Target, a PASTA domain-containing protein from Actinobacteria bacterium BACL2 MAG-120920-bin34: MTLTISDGPGDAIVPTGLLGKPLEEVRAALTAAGLRVSRTIAVDSEQEPGIVLKITPEPGSTVEAGTGVVLEIASGNISVPSLVGLNEIEARTILTQAGFLVKIVEAYDANQVIGSVLAQAPNAGEVKLIGSSVTITINKTQD

Starting minibinder: SKEEEKEREELIEQALEVMIVIMKKRMKRAEKAGLEFDFEKVLSYFRVIFGDKVDEEDGQEVIKRFLENKEVKEMKKELEKRYKR

All structures and effects described here come from computation, not from experimental measurement.

## Variant 1: K25R+D38N+I49Y

In the starting binder, K25 on helix 1 hydrogen-bonds to the backbone of target Q97, and I49 on helix 2 rests against target I130. Loop residue D38 has no stable contact.

Predicted binding is weaker, so the starting design stays as the template. R25 keeps the hydrogen bond and adds a salt bridge to target E46, Y49 still meets I130, and N38 remains uninvolved. These contacts do not explain the loss.

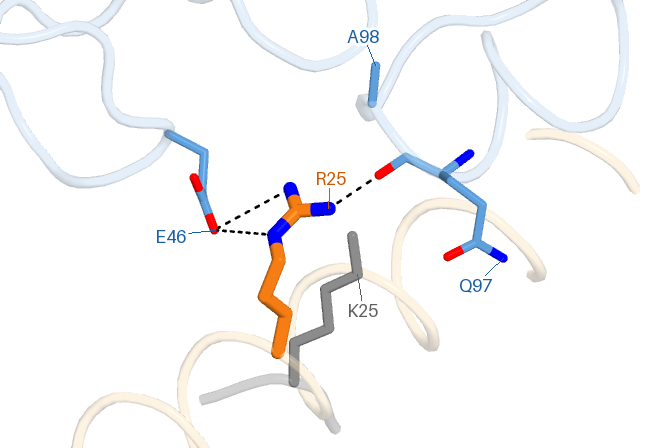
K25R near target E46, Q97 and A98, with the old side chain in gray, the new one in orange and target residues in blue. These views use one predicted model apiece and draw its polar contacts as dashes; the text follows the consensus of the predictions, so the two can differ.

## Variant 2: V18T+D38R+F50Y

Binder V18 on helix 1 sits against target T96, G99 and L101, and F50 on helix 2 covers target G131. D38 has no steady partner.

The combination is predicted to be very harmful, and no reliable complex emerges. Both interface edits add a hydroxyl to a nonpolar contact, which may be costly to bury.

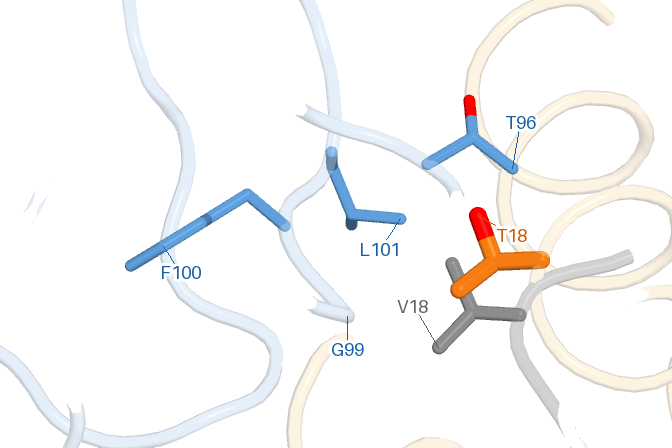
V18T with target T96, G99, F100 and L101.

## Variant 3: I22L

Binder I22, on helix 1, makes no lasting contact with the target.

Leucine is predicted to bind better, and this variant becomes the template. L22 reaches target G99 and I130, while binder I49 picks up target L129. Leucine branches farther from the backbone than isoleucine, a shape that probably fits this space better.

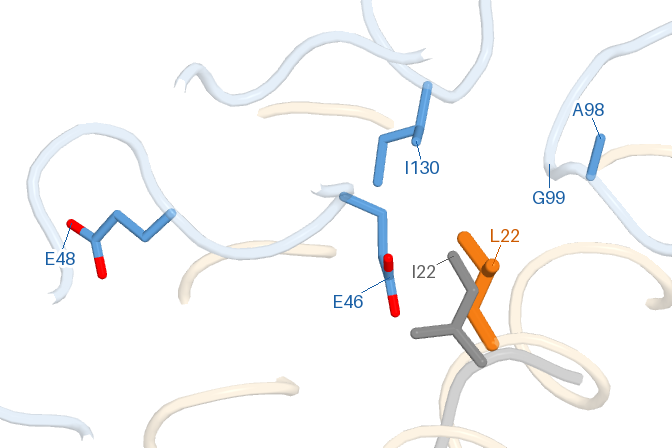
I22L among target E46, E48, A98, G99 and I130.

## Variant 4: Q14R+Y45R+F50D

On helix 1, binder Q14 touches target V102 and hydrogen-bonds to its backbone. On helix 2, Y45 lies against target E48 and P49, and F50 against G131.

Predicted binding is far weaker, with no dependable placement of the binder. Trading both aromatic rings for charged groups probably removes useful packing, though the change at Q14 could also contribute.

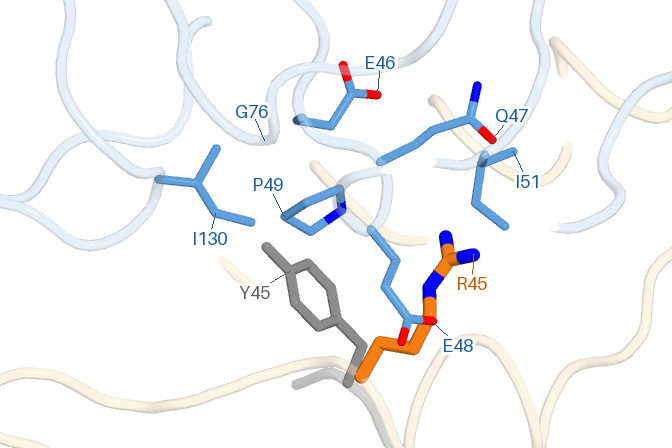
Y45R, overlaid on the template's pose, near target E48, P49 and I130.

## Variant 5: L35I

Binder loop residue L35 only grazes target L19.

The edit is predicted to be harmless but brings no real gain, so the template keeps leucine. I35 meets L19 more fully, apparently too small a difference to matter.

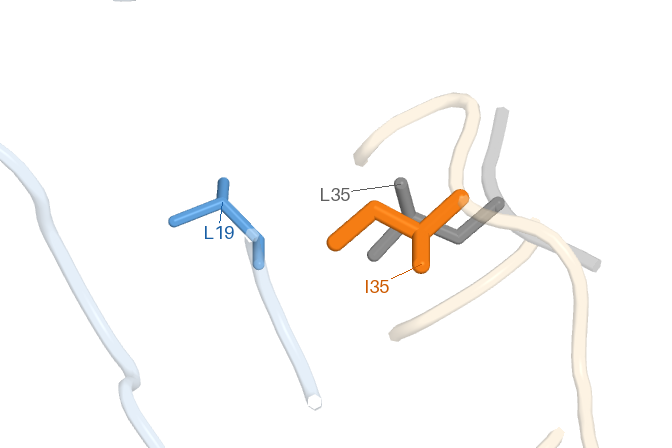
L35I beside target L19.

## Variant 6: Y45K

The ring of binder Y45 rests on target loop residues E48 and P49.

With lysine here, the binder is predicted to bind worse. K45 forms a salt bridge with E48 but leaves P49. Elsewhere, binder A33 gains target L19 and I49 loses target L129. An exposed charge pair seems a poor substitute for a broad ring lying against proline.

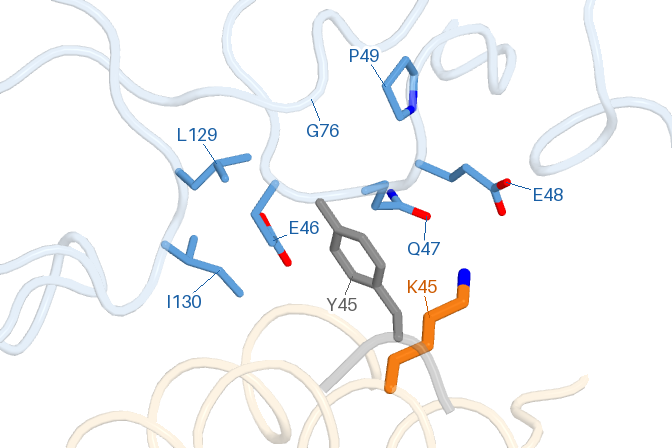
Y45K near target E46, E48, P49 and I130.

## Variant 7: E7R+V18A+R26K

All three edits fall on helix 1. Binder E7 has no stable partner, V18 meets target T96, G99 and L101, and R26 touches target E46 and Q47, hydrogen-bonding to the E46 backbone.

The set is predicted to be strongly harmful, leaving the binding position uncertain. Alanine may leave a gap where valine sat, and lysine has less reach and fewer hydrogen-bond donors than arginine. Their effects cannot be separated.

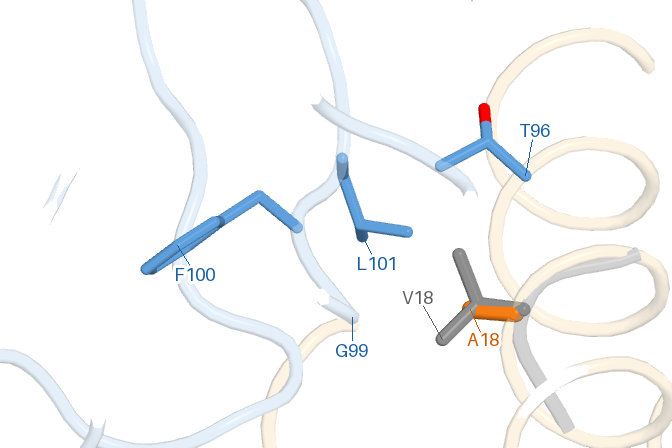
V18A, overlaid on the template's pose, with target T96, G99, F100 and L101.

## Variant 8: V18L+R26M+R29K

Binder V18 occupies the target's T96, G99 and L101 patch. Farther along helix 1, R26 bonds to the backbone of target E46, and R29 forms a salt bridge with its side chain.

Predicted binding is much weaker. L18 adds target F100, but M26 only brushes P49 and K29 has no steady partner. The binder shifts, bringing its K41 to target P22 and E48 and its S44 to E24, while L22 loses G99, Y45 loses E48 and I49 loses L129. Releasing E46, the extra bulk at 18, or both may drive the move.

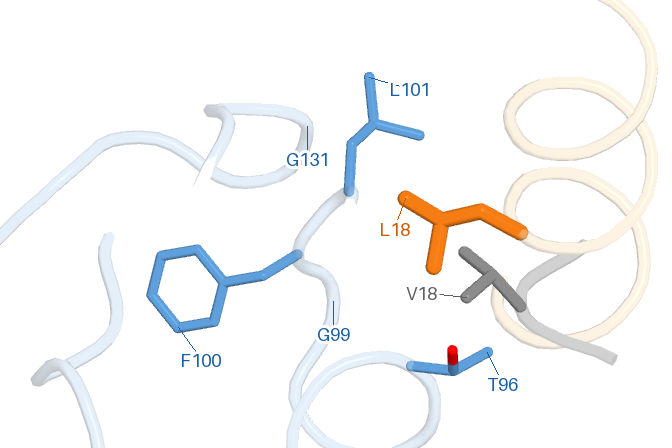
V18L with target T96, G99, F100, L101 and G131.

## Variant 9: L35M+K41R+I49R

Binder L35 lightly touches target L19. On helix 2, K41 skims target E48, and I49 lies against L129 and I130.

These edits are predicted to be helpful, and all three enter the template. M35 settles against L19, while R41 meets target P22 and forms a salt bridge with E25. R49 keeps both hydrophobic partners and hydrogen-bonds to the I130 backbone. Binder Y45, F46 and F50 also gain contact with I130. Arginine may suit both sites because its long stem can pack while its tip bonds, though no edit can be credited alone.

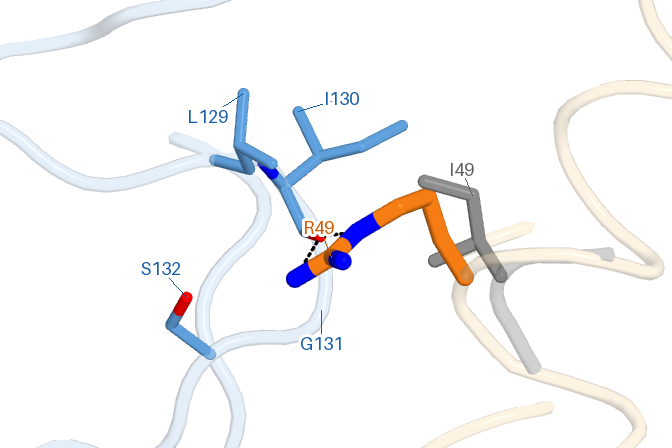
I49R along target L129, I130, G131 and S132.

## Variant 10: A33T+E36T+G59I

Binder loop residue E36 forms a salt bridge with target K21. Neither A33 on helix 1 nor G59 on helix 3 holds a contact with the target.

The variant is predicted to bind better and becomes the template. T36 gives up the salt bridge for hydrogen bonding to target L19, including a backbone-to-backbone bond. Binder L22 gains target E46, M35 gains L53, and F50 trades I130 for L101. Backbone pairing may fix the loop more firmly than a flexible charge pair. T33 and I59 make no stable target contact but could help indirectly, through the binder's fold.

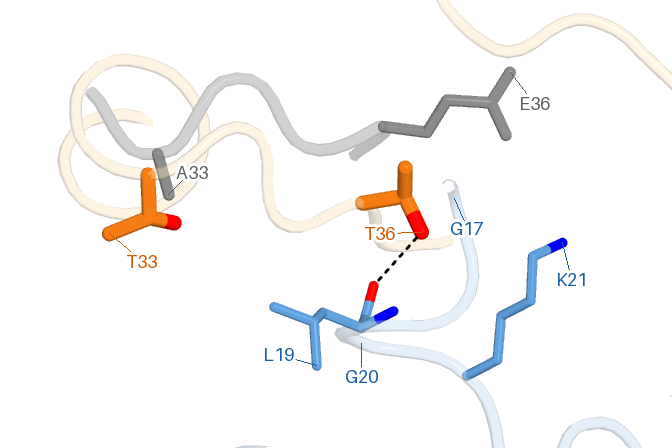
E36T and A33T near target G17, L19, G20 and K21.

## Variant 11: K25P

Binder K25, within helix 1, donates a hydrogen bond to the backbone of target Q97.

Proline is predicted to be severely harmful, and the complex can no longer be modelled with confidence. It cannot supply that bond and probably also distorts the helix that carries much of the interface.

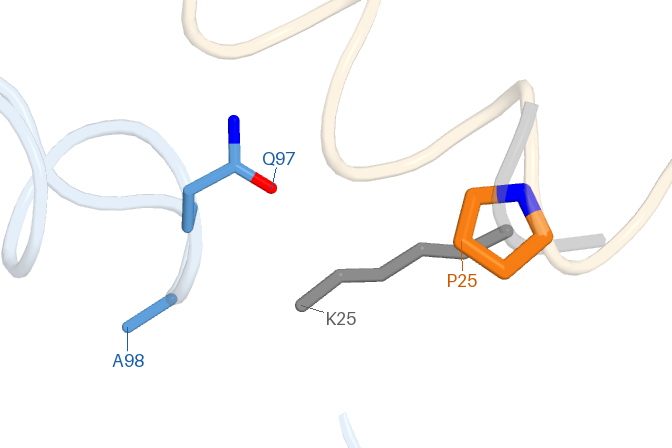
K25P, overlaid on the template's pose, beside target Q97 and A98.

## Variant 12: A15D+L22I+F46L

On helix 1, binder A15 just reaches target L101, and L22 touches E46, G99 and I130. F46 on helix 2 also meets I130.

Predicted binding is far weaker, and no trustworthy arrangement is found. Returning to isoleucine undoes the edit that helped in variant 3. A charge beside L101 and a smaller side chain against I130 may add to the loss.

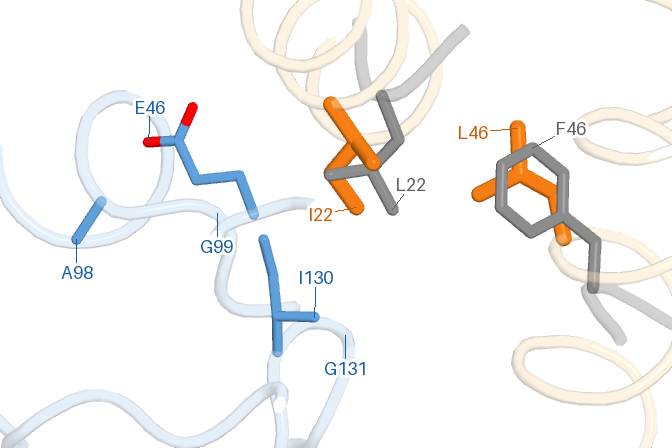
L22I and F46L around target E46, G99, I130 and G131.

## Variant 13: Q14L+R26Q+T36Y

Binder Q14 touches target L101 and V102 and bonds to the V102 backbone. R26 bonds to the backbone of target E46, touches Q47 and forms a salt bridge with E48. T36 pairs with the backbone of target L19.

The variant is predicted to bind much worse, without a well-defined pose. Leucine cannot make the side-chain hydrogen bond, glutamine lacks the charge, and tyrosine may crowd the loop, so several anchors could weaken together.

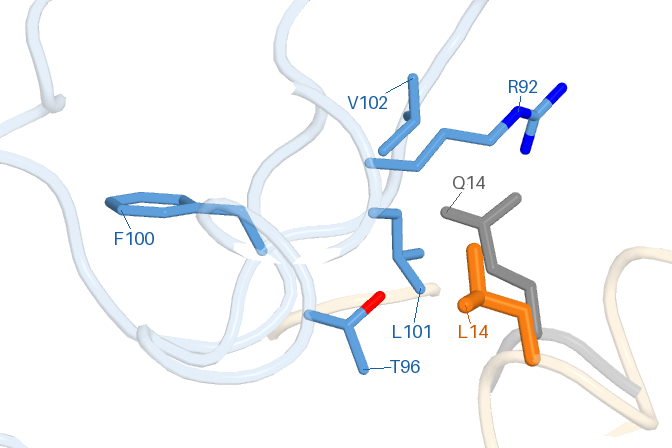
Q14L, overlaid on the template's pose, near target T96, L101 and V102.

## Variant 14: R26T+M35G+R41Q

Binder R26 and R41 form salt bridges with target E48 and E25, respectively. Between them, M35 lies against target L19, G20 and L53.

Together the edits are predicted to be very harmful, and the binder's placement is unreliable. Neither threonine nor glutamine can sustain a salt bridge, while glycine removes a hydrophobic side chain and probably loosens the loop.

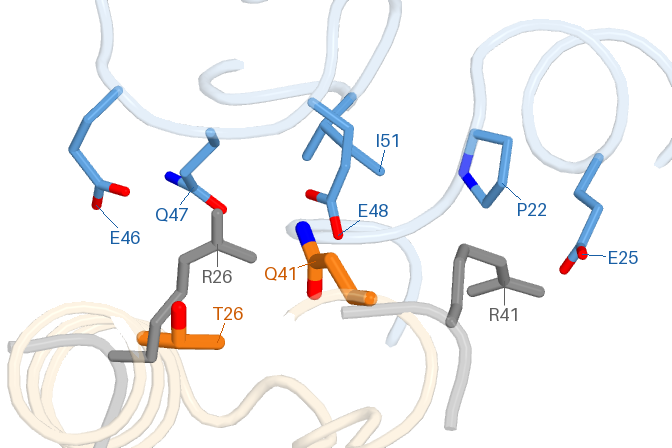
R41Q and R26T, overlaid on the template's pose, with target P22, E25, E46 and E48.

## Variant 15: R41L+R49M+R85M

Binder R41 touches target P22 and pairs with E25, while R49 runs along L129 and I130, bonding to the I130 backbone. Terminal R85 has no stable contact.

Predicted binding is substantially weaker. L41 keeps P22 without the salt bridge, and M49 touches I130 and G131 without the hydrogen bond. M85 stays uninvolved. Binder R26 gains packing against target E48, but L22 loses G99, and Y45 and F46 lose I130. The arginines' polar tips may help seat helix 2 in a way that nonpolar contact alone does not.

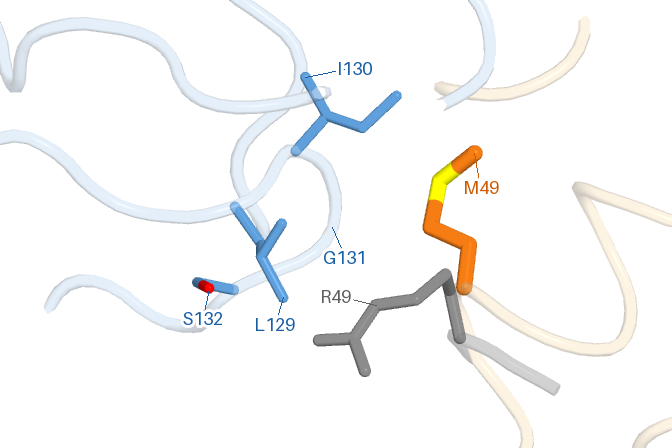
R49M along target L129, I130, G131 and S132.

## Variant 16: L22M+K25E+R26Y

On helix 1, binder L22 touches target E46, G99 and I130, K25 bonds to the Q97 backbone, and R26 engages E46, Q47 and E48.

This variant is predicted to bind far worse, and no convincing complex forms. Removing two positive charges and adding a negative one probably sits badly beside the target's acidic loop. Methionine's part is unclear.

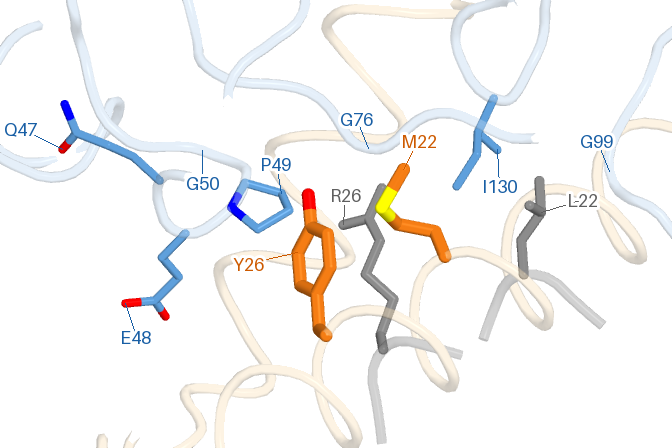
L22M and R26Y near target Q47, E48, P49, G99 and I130.

## Variant 17: V21Y+R49D+K53L

Binder V21 on helix 1 meets target Q97. On helix 2, R49 holds target L129 and I130, and K53 lies along L101, G131 and S132.

The edits are predicted to be highly harmful. Y21 keeps Q97, but D49 makes only glancing contacts and L53 no lasting ones. Binder K25 gains a salt bridge to target E46, while L22 loses E46 and I130 and R26 loses its bridge to E48. The shorter replacements on helix 2 probably lack reach, and aspartate cannot donate arginine's hydrogen bond.

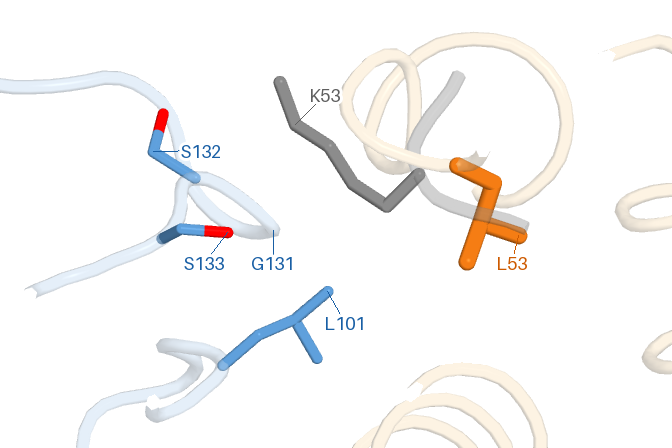
K53L near target L101, G131, S132 and S133.

## Final design

Variant 10 is the best overall, carrying I22L+A33T+L35M+E36T+K41R+I49R+G59I. It is predicted to bind far better than the start, with a confidently modelled interface.

Final sequence: SKEEEKEREELIEQALEVMIVLMKKRMKRAEKTGMTFDFERVLSYFRVRFGDKVDEEDIQEVIKRFLENKEVKEMKKELEKRYKR

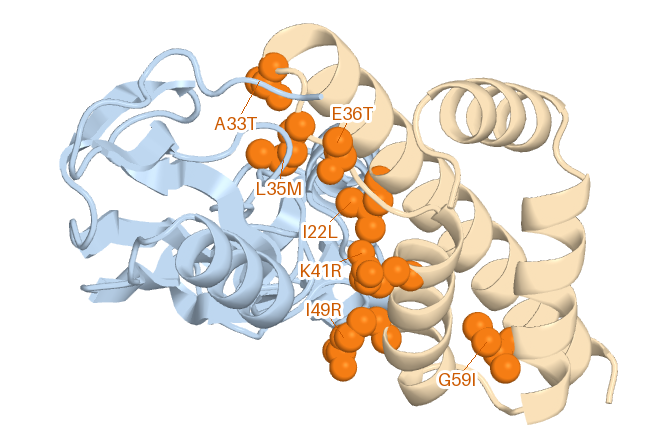
The whole final complex, with the target in pale blue, the binder in pale orange and side chains that differ from the start as orange spheres.

## What the predictions favor

The predictions favor close packing around target G99, L101 and I130, supplied by valine at binder position 18, leucine at 22 and aromatic rings at 45, 46 and 50. Single edits support L22 over isoleucine and Y45 over lysine. Most other preferences are inferred from combined edits.

Around this center, the favored design hydrogen-bonds to the target's backbone: binder Q14 to V102, K25 to Q97, R26 to E46, T36 to L19 and R49 to I130. Long, positive side chains suit the acidic patches, with binder R26, R29 and R41 pairing with target E48, E46 and E25. Binder M35 covers target L19 and L53, while K53 reaches across G131 and S132.

The predictions argue against proline within helix 1, polar groups in the nonpolar center, and shortening or neutralizing the interface arginines. A new salt bridge is not enough when it comes at the expense of existing packing.